Nanobody mutations at the surface of the toxin RelE

The target was RelE, the toxin of a bacterial addiction module. The site considered here ran from its N-terminal strand across a neighbouring helical face.

Target sequence: MRFEFKPSFDRSVKALHGEEKEEIKKIAIQAIDILSQDRLMHKGIGLKRLKGSFWEIRKGLKARVLFKWEGDLVEFILAGDHNDVKRYIKAI

Starting nanobody (VHH): QLQLVESGGGLVQAGGSLRLSCTASGSTSDMGWFRQGPGKEREFVAYIFADDGYKYYADSVKGRFTISRDNAKNTLYLQMNSLKSEDTAVYYCAAVDSLNGFRLVWGKGTRVTVSS

Structure prediction before any mutation:
Amino acid sequence: MRFEFKPSFDRSVKALHGEEKEEIKKIAIQAIDILSQDRLMHKGIGLKRLKGSFWEIRKGLKARVLFKWEGDLVEFILAGDHNDVKRYIKAI
Amino acid sequence: QLQLVESGGGLVQAGGSLRLSCTASGSTSDMGWFRQGPGKEREFVAYIFADDGYKYYADSVKGRFTISRDNAKNTLYLQMNSLKSEDTAVYYCAAVDSLNGFRLVWGKGTRVTVSS
Repeated sequence: MRFEFKPSFDRSVKALHGEEKEEIKKIAIQAIDILSQDRLMHKGIGLKRLKGSFWEIRKGLKARVLFKWEGDLVEFILAGDHNDVKRYIKAI
Repeated sequence: QLQLVESGGGLVQAGGSLRLSCTASGSTSDMGWFRQGPGKEREFVAYIFADDGYKYYADSVKGRFTISRDNAKNTLYLQMNSLKSEDTAVYYCAAVDSLNGFRLVWGKGTRVTVSS
């Protein structure tokens, strides 16, 4: 499993602060941990397919991480809230 | 390409200590440690974020393990204290390659065995 952190992801994380930023960082680590395994069954996470190869992983009401998953490659695209992810998906 | 070489694994008695090292051959951003125990899935252990140096630990190792890095030596460390039999695993270094698309790269691992 290969992971990339797109410039858009870095920018979106840098725009966060405080607990939101820390929660997003934890979500990204959780995604690496879960998606590195050979199994699709993952307990206790908010993993959701959105459109085509685009997925989100979420925690609680606010924190979302958008990624693209094709084959063995995972590209982290955006961190933010529900509206940030929805806006991105609508524009593609 | 970025390569990661782990060292410091070995056999240790429960309650003992080990220090793992991971030397990177090139430019890195974030770095961390993961592990895989016998018959288990790979799991997160500890991580350092390059942007602010924040250190994050799995609940199972908090207070016992300390992650650190020496940027001058391009080396990541994991100080493991109060080791338990459940810490027996292959420990993998992971790093974000800041020169080649910010890809996450894995080392080959170093084996830690904790005997009771």

All structures and binding effects here were computed, and only experiments could confirm them. Numbering is sequential along each chain and follows no antibody scheme. Each variant was compared with its parent, the best design up to that point, and its mutations were carried forward only if it became the new parent.

The first variant, F49M/D51Y, changed two residues in the binder's CDR2. Their original contacts were unknown, since the starting design could not be placed reliably on RelE. It was inferior by the score. Its own placement was also uncertain, leaving no structural explanation.

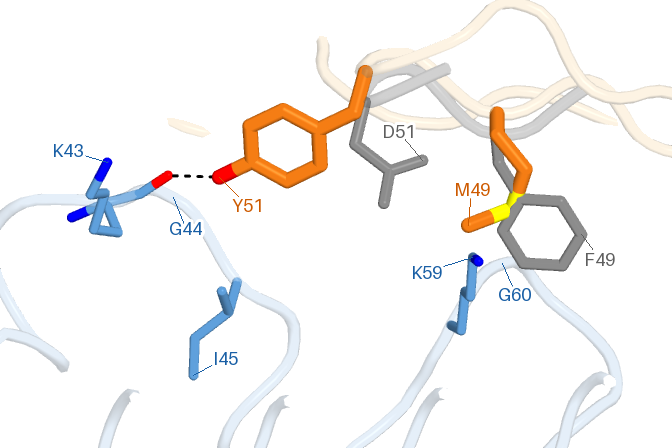
F49M/D51Y near target Lys43, Ile45 and Lys59, with the old binder overlaid on the new pose, old side chains gray, new ones orange and target residues blue. Here and below, any dashes link polar atoms that lie close in one sampled model; the text follows the consensus of the predictions, so the two can differ.

D51E/L104Y lengthened the CDR2 acid and put an aromatic ring in CDR3, again at positions without known partners. The score put it below the parent, and no dependable binding mode emerged.

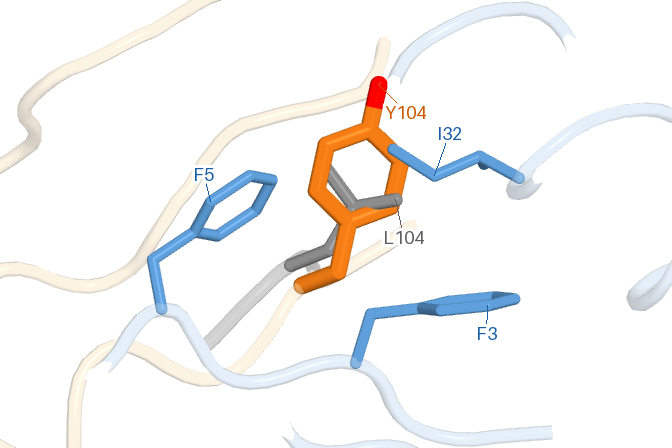
L104Y beside target Phe3, Phe5 and Ile32.

F49L/Y54F/V96Y trimmed two CDR2 side chains and enlarged one in CDR3, none with established contacts. This too was inferior, with a position on the target too uncertain to interpret.

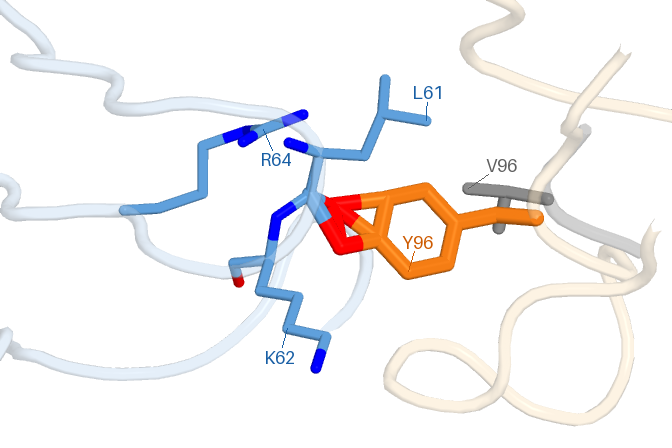
V96Y near target Leu61, Lys62 and Arg64, with the old binder overlaid on the new pose.

F102R replaced a CDR3 phenylalanine, whose partners were unknown, with a long, positively charged side chain. By the score it was far superior, and it became the parent. The complex was now well defined: binder Arg102 lay against target Phe5, hydrogen-bonded to that residue's backbone through both main chain and side chain, and formed a salt bridge with target Asp10. The charge pair probably helped settle CDR3 along the target strand.

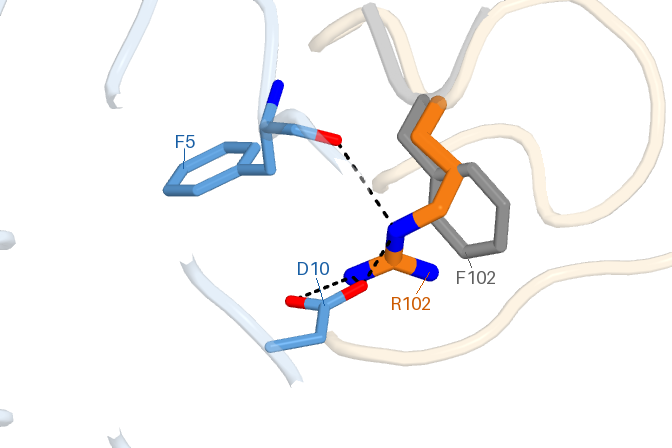
F102R with target Phe5 and Asp10.

Y56R/R102H altered that arginine along with binder Tyr56, which had rested on target Lys26 and Ile29 and hydrogen-bonded to Gln30. The variant was far inferior and had no reliable placement. Histidine is shorter and mostly neutral, while an arginine at 56 might be repelled by the target's lysines, so either could have been responsible.

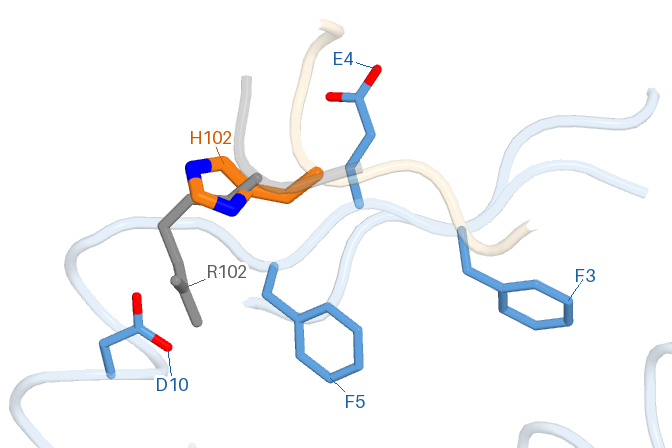
R102H with target Phe3, Glu4, Phe5 and Asp10.

F49K/R102K put lysines in place of binder Phe49, which had packed against target Lys25 and Ile29, and Arg102, the partner of target Phe5 and Asp10. It was inferior by a wide margin, and the binding mode became uncertain. Keeping a positive charge at 102 was not enough here, though placing another near target Lys25 may have done the damage.

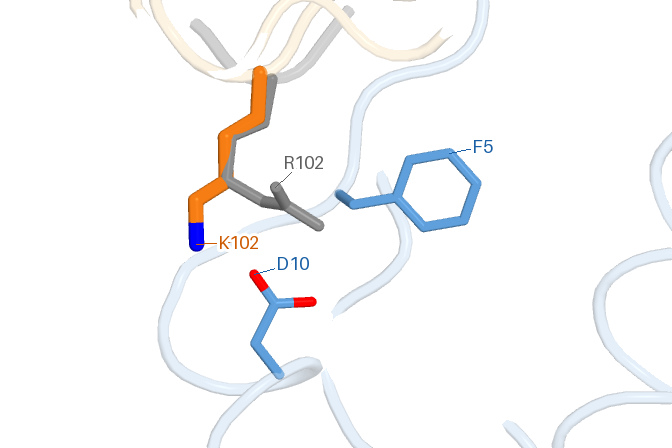
R102K overlaid on the parent's pose, near target Phe5 and Asp10.

R102V changed only the arginine that held target Phe5 and Asp10. The result was far inferior, with no well-defined complex. Valine cannot form the salt bridge, and its branching close to the backbone may have fitted poorly.

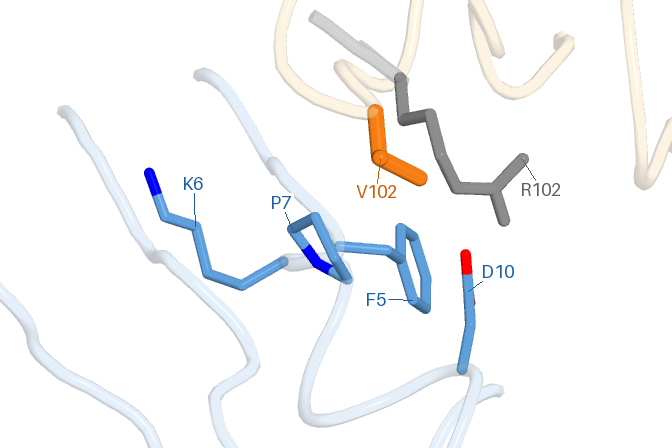
R102V with target Phe5, Lys6, Pro7 and Asp10.

R102I offered the same target residues a somewhat larger hydrophobic side chain. It likewise fell far below the parent and could not be placed with confidence. Extra nonpolar surface apparently did not replace what arginine supplied.

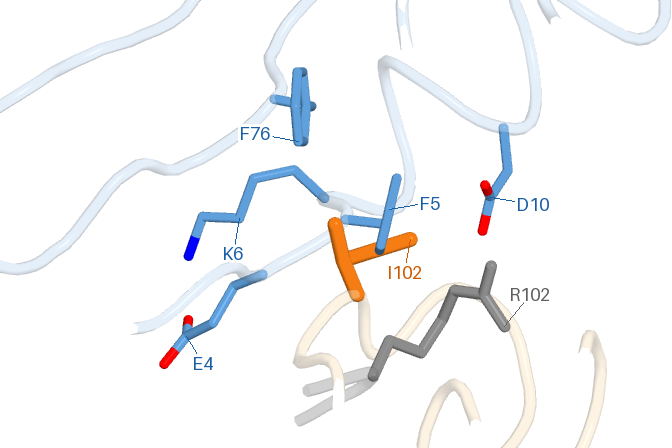
R102I overlaid on the parent's pose, near target Phe5, Asp10 and Phe76.

D51W replaced the binder aspartate that formed salt bridges with target Lys21 and Lys25. By the score, this variant was far inferior. Tryptophan packed against target Val13 and Lys25, but that seemed a poor exchange for a negative charge between two lysines.

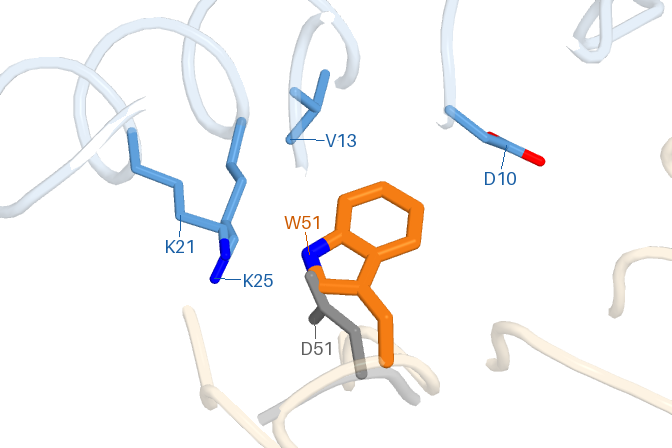
D51W among target Val13, Lys21 and Lys25.

Y54S/G101N changed binder Tyr54, which had leaned on target Glu22, and Gly101, which only grazed target Glu4. The pair was superior and was carried forward. Ser54 hydrogen-bonded to target Lys25, while Asn101 still made little contact. Binder Tyr56 also gained packing against target Lys25, as did binder Arg102 against target Pro7. The smaller serine may have let CDR2 fit the helix better, but neither mutation was tested alone.

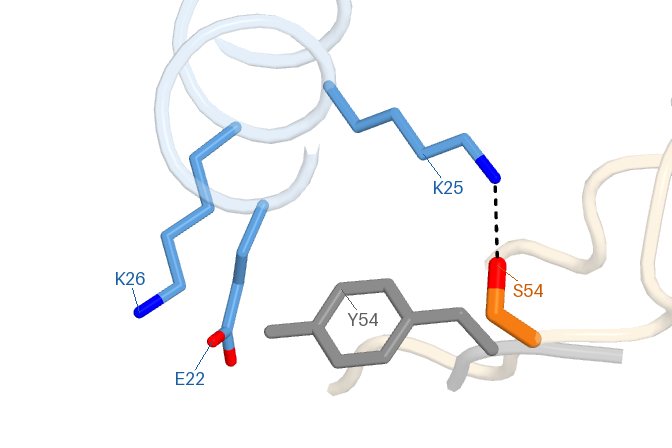
Y54S with target Glu22, Lys25 and Lys26.

L104G removed the side chain of a binder leucine that packed against target Phe3 and Ile32 and shared a backbone hydrogen bond with Phe3. It proved far inferior. The backbone bond survived, but the leucine's packing disappeared, as did the contact between binder Arg102 and target Pro7. New packing of binder Trp106 on target Phe3, and of Arg102 on target Asp10, did not compensate, suggesting that this spot needed hydrophobic filling.

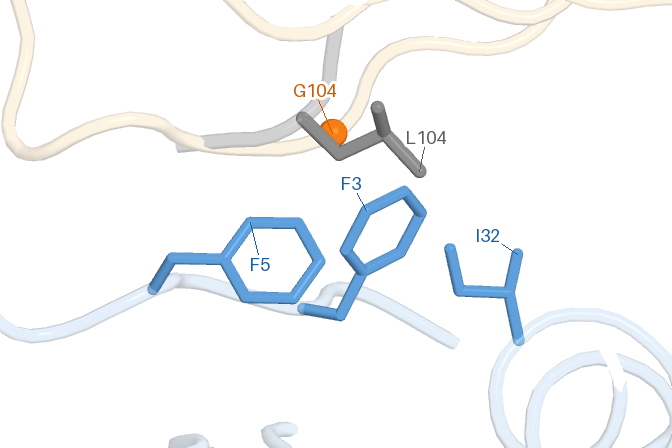
L104G with target Phe3, Phe5 and Ile32.

S98P changed a CDR3 serine that had no consistent contact with RelE. This variant was superior by the score and became the parent. Proline made no lasting contact either, so the interface did not explain the gain. It may have stiffened the loop in a useful shape.

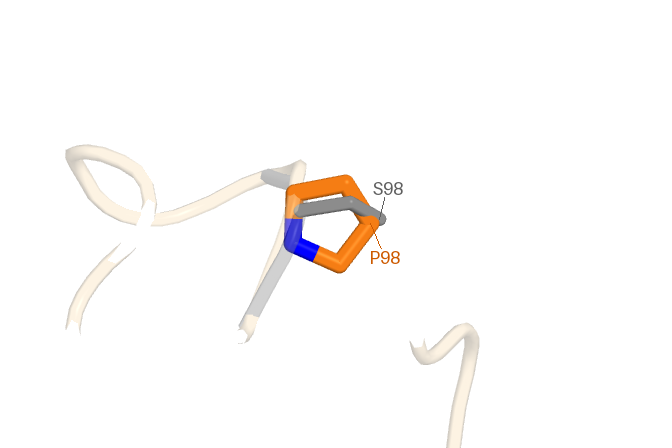
S98P, with no target residue close enough to be drawn.

R103Y replaced a binder arginine that packed against target Glu4 and formed a salt bridge with it, but also sat near the like charge of target Arg2. The score judged it inferior. Tyrosine lay against target Glu4 and Leu73, and perhaps its bulky ring suited the strand too poorly to repay the lost charge pair.

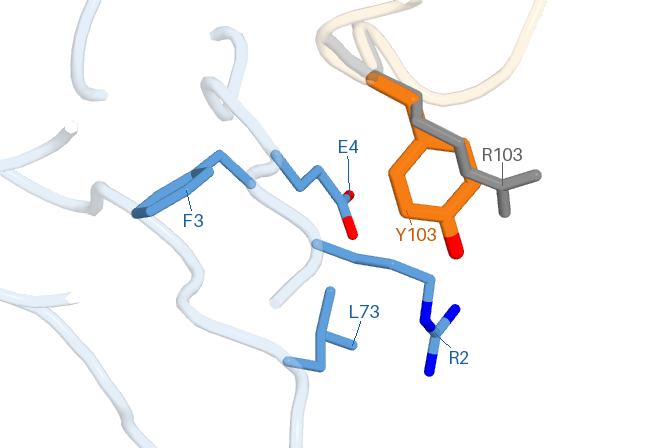
R103Y with target Arg2, Glu4 and Leu73.

V96R/R102E changed binder Val96, which touched target Phe5, and Arg102, which engaged target Phe5, Pro7 and Asp10. The variant came out about level, so the parent stayed. Arg96 kept the Phe5 contact and took over the salt bridge to Asp10, while Glu102 lay on Phe5, unfavorably close to that same acid. Binder Asn101 now packed against target Glu4 and supplied the backbone bond to Phe5. These relocated interactions plausibly offset the losses at 102.

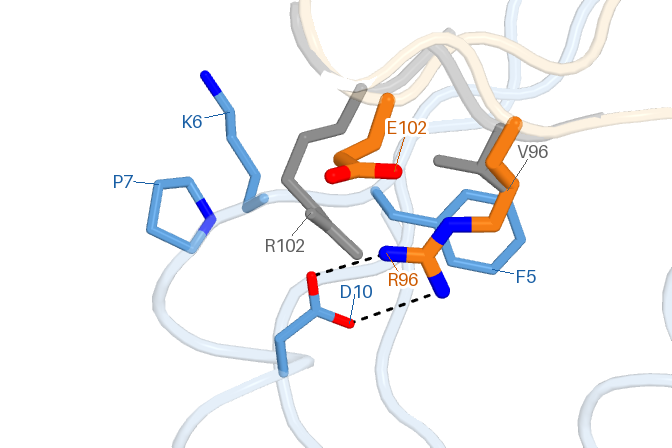
V96R/R102E with target Phe5, Pro7 and Asp10.

F49Q/R102V exchanged the binder ring on target Lys25 and Ile29 for a polar amide, and the arginine on target Phe5, Pro7 and Asp10 for valine. It was far inferior, with no trustworthy placement. R102V alone had done the same in an earlier parent, so the effect of glutamine remained unclear.

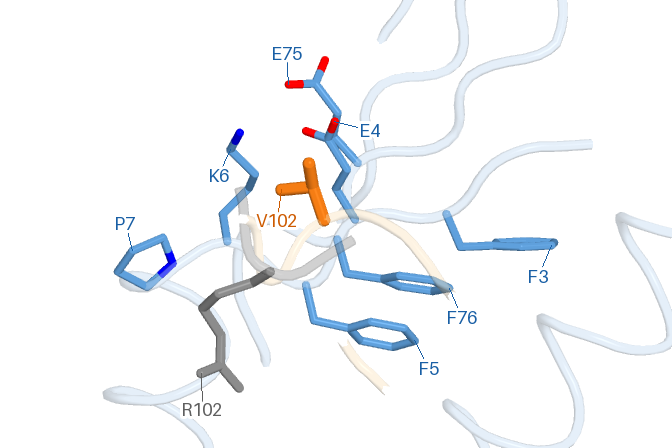
R102V overlaid on the parent's pose, near target Glu4, Phe5 and Pro7.

R102Y put an aromatic side chain in place of that same arginine. It was inferior to the parent. Tyrosine preserved the main-chain pairing with target Phe5 and the packing on Phe5 and Pro7. It lacked the salt bridge and the extra hydrogen bond, so it probably brought bulk without arginine's polar benefits.

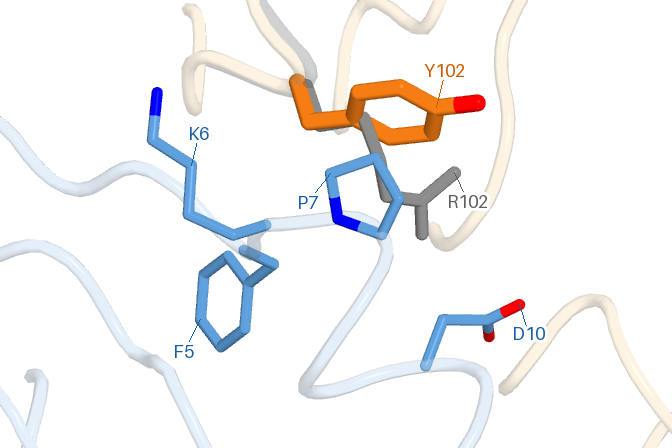
R102Y with target Phe5, Pro7 and Asp10.

D30N/R102G/R103A neutralized binder Asp30, which had no stable target contact, and cut back both CDR3 arginines, the salt-bridge partners of target Asp10 and Glu4. By the score it was superior, and it became the parent. Gly102 retained the backbone bond to target Phe5, Ala103 only brushed target Phe3 and Glu4, and Asn30 found no steady partner. With both salt bridges gone, the contacts did not readily explain the gain. Less repulsion from target Arg2 or an easier backbone fit might have contributed, but no single mutation could be credited.

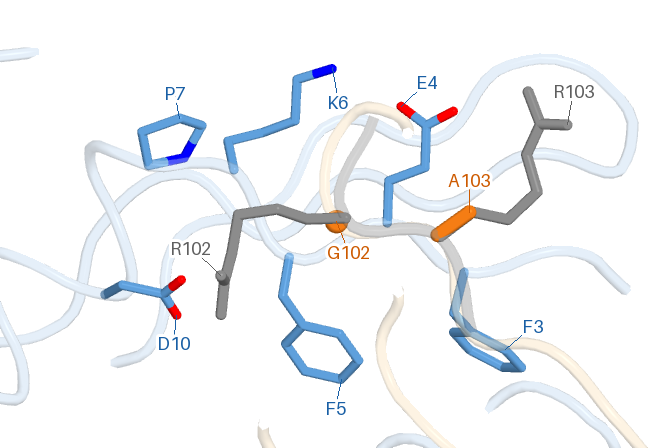
R102G/R103A with target Phe3, Glu4, Phe5 and Asp10.

That variant, D30N/Y54S/S98P/G101N/F102G/R103A relative to the start, was the best overall. It was far superior to the starting design by the score and had a confidently predicted interface.

Final sequence: QLQLVESGGGLVQAGGSLRLSCTASGSTSNMGWFRQGPGKEREFVAYIFADDGSKYYADSVKGRFTISRDNAKNTLYLQMNSLKSEDTAVYYCAAVDPLNNGALVWGKGTRVTVSS

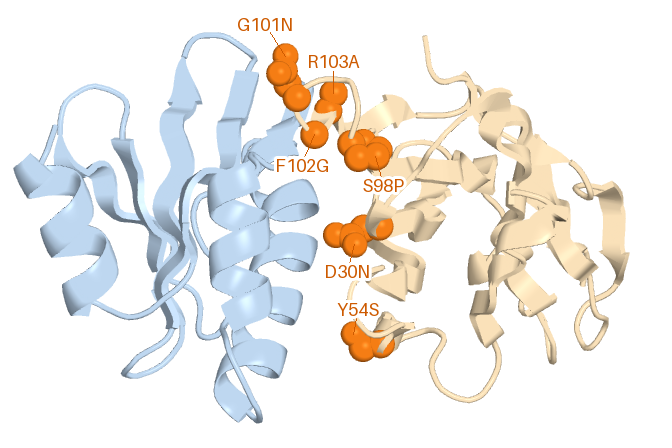
The whole final complex, with RelE pale blue, the binder pale orange and side chains that differ from the start as orange spheres.

Along the target strand, the predictions favored backbone pairing of binder positions 102 and 104 with target Phe5 and Phe3. They also favored a hydrophobic side chain at 104, where leucine covered target Phe3 and Ile32. In the final model, binder Val96 rested on target Phe5, binder Phe34 and Trp106 on target Ile32, and binder Phe44, Tyr47, Phe49 and Tyr56 around target Ile29. At target Lys21 and Lys25, the preferred partners were acidic or small and polar: binder Asp51, supported by Asp52 and Ser54.

Within CDR3, the predictions favored proline at 98 and either arginine at 102 or, in the best combination, glycine there with alanine at 103. The clearest things to avoid were valine or isoleucine at 102, glycine at 104 and tryptophan at 51, with tyrosine at 102 or 103 carrying a smaller predicted cost. Charged or polar replacements at 49 and 56 appeared only in far inferior double mutants, so keeping those rings was the cautious reading.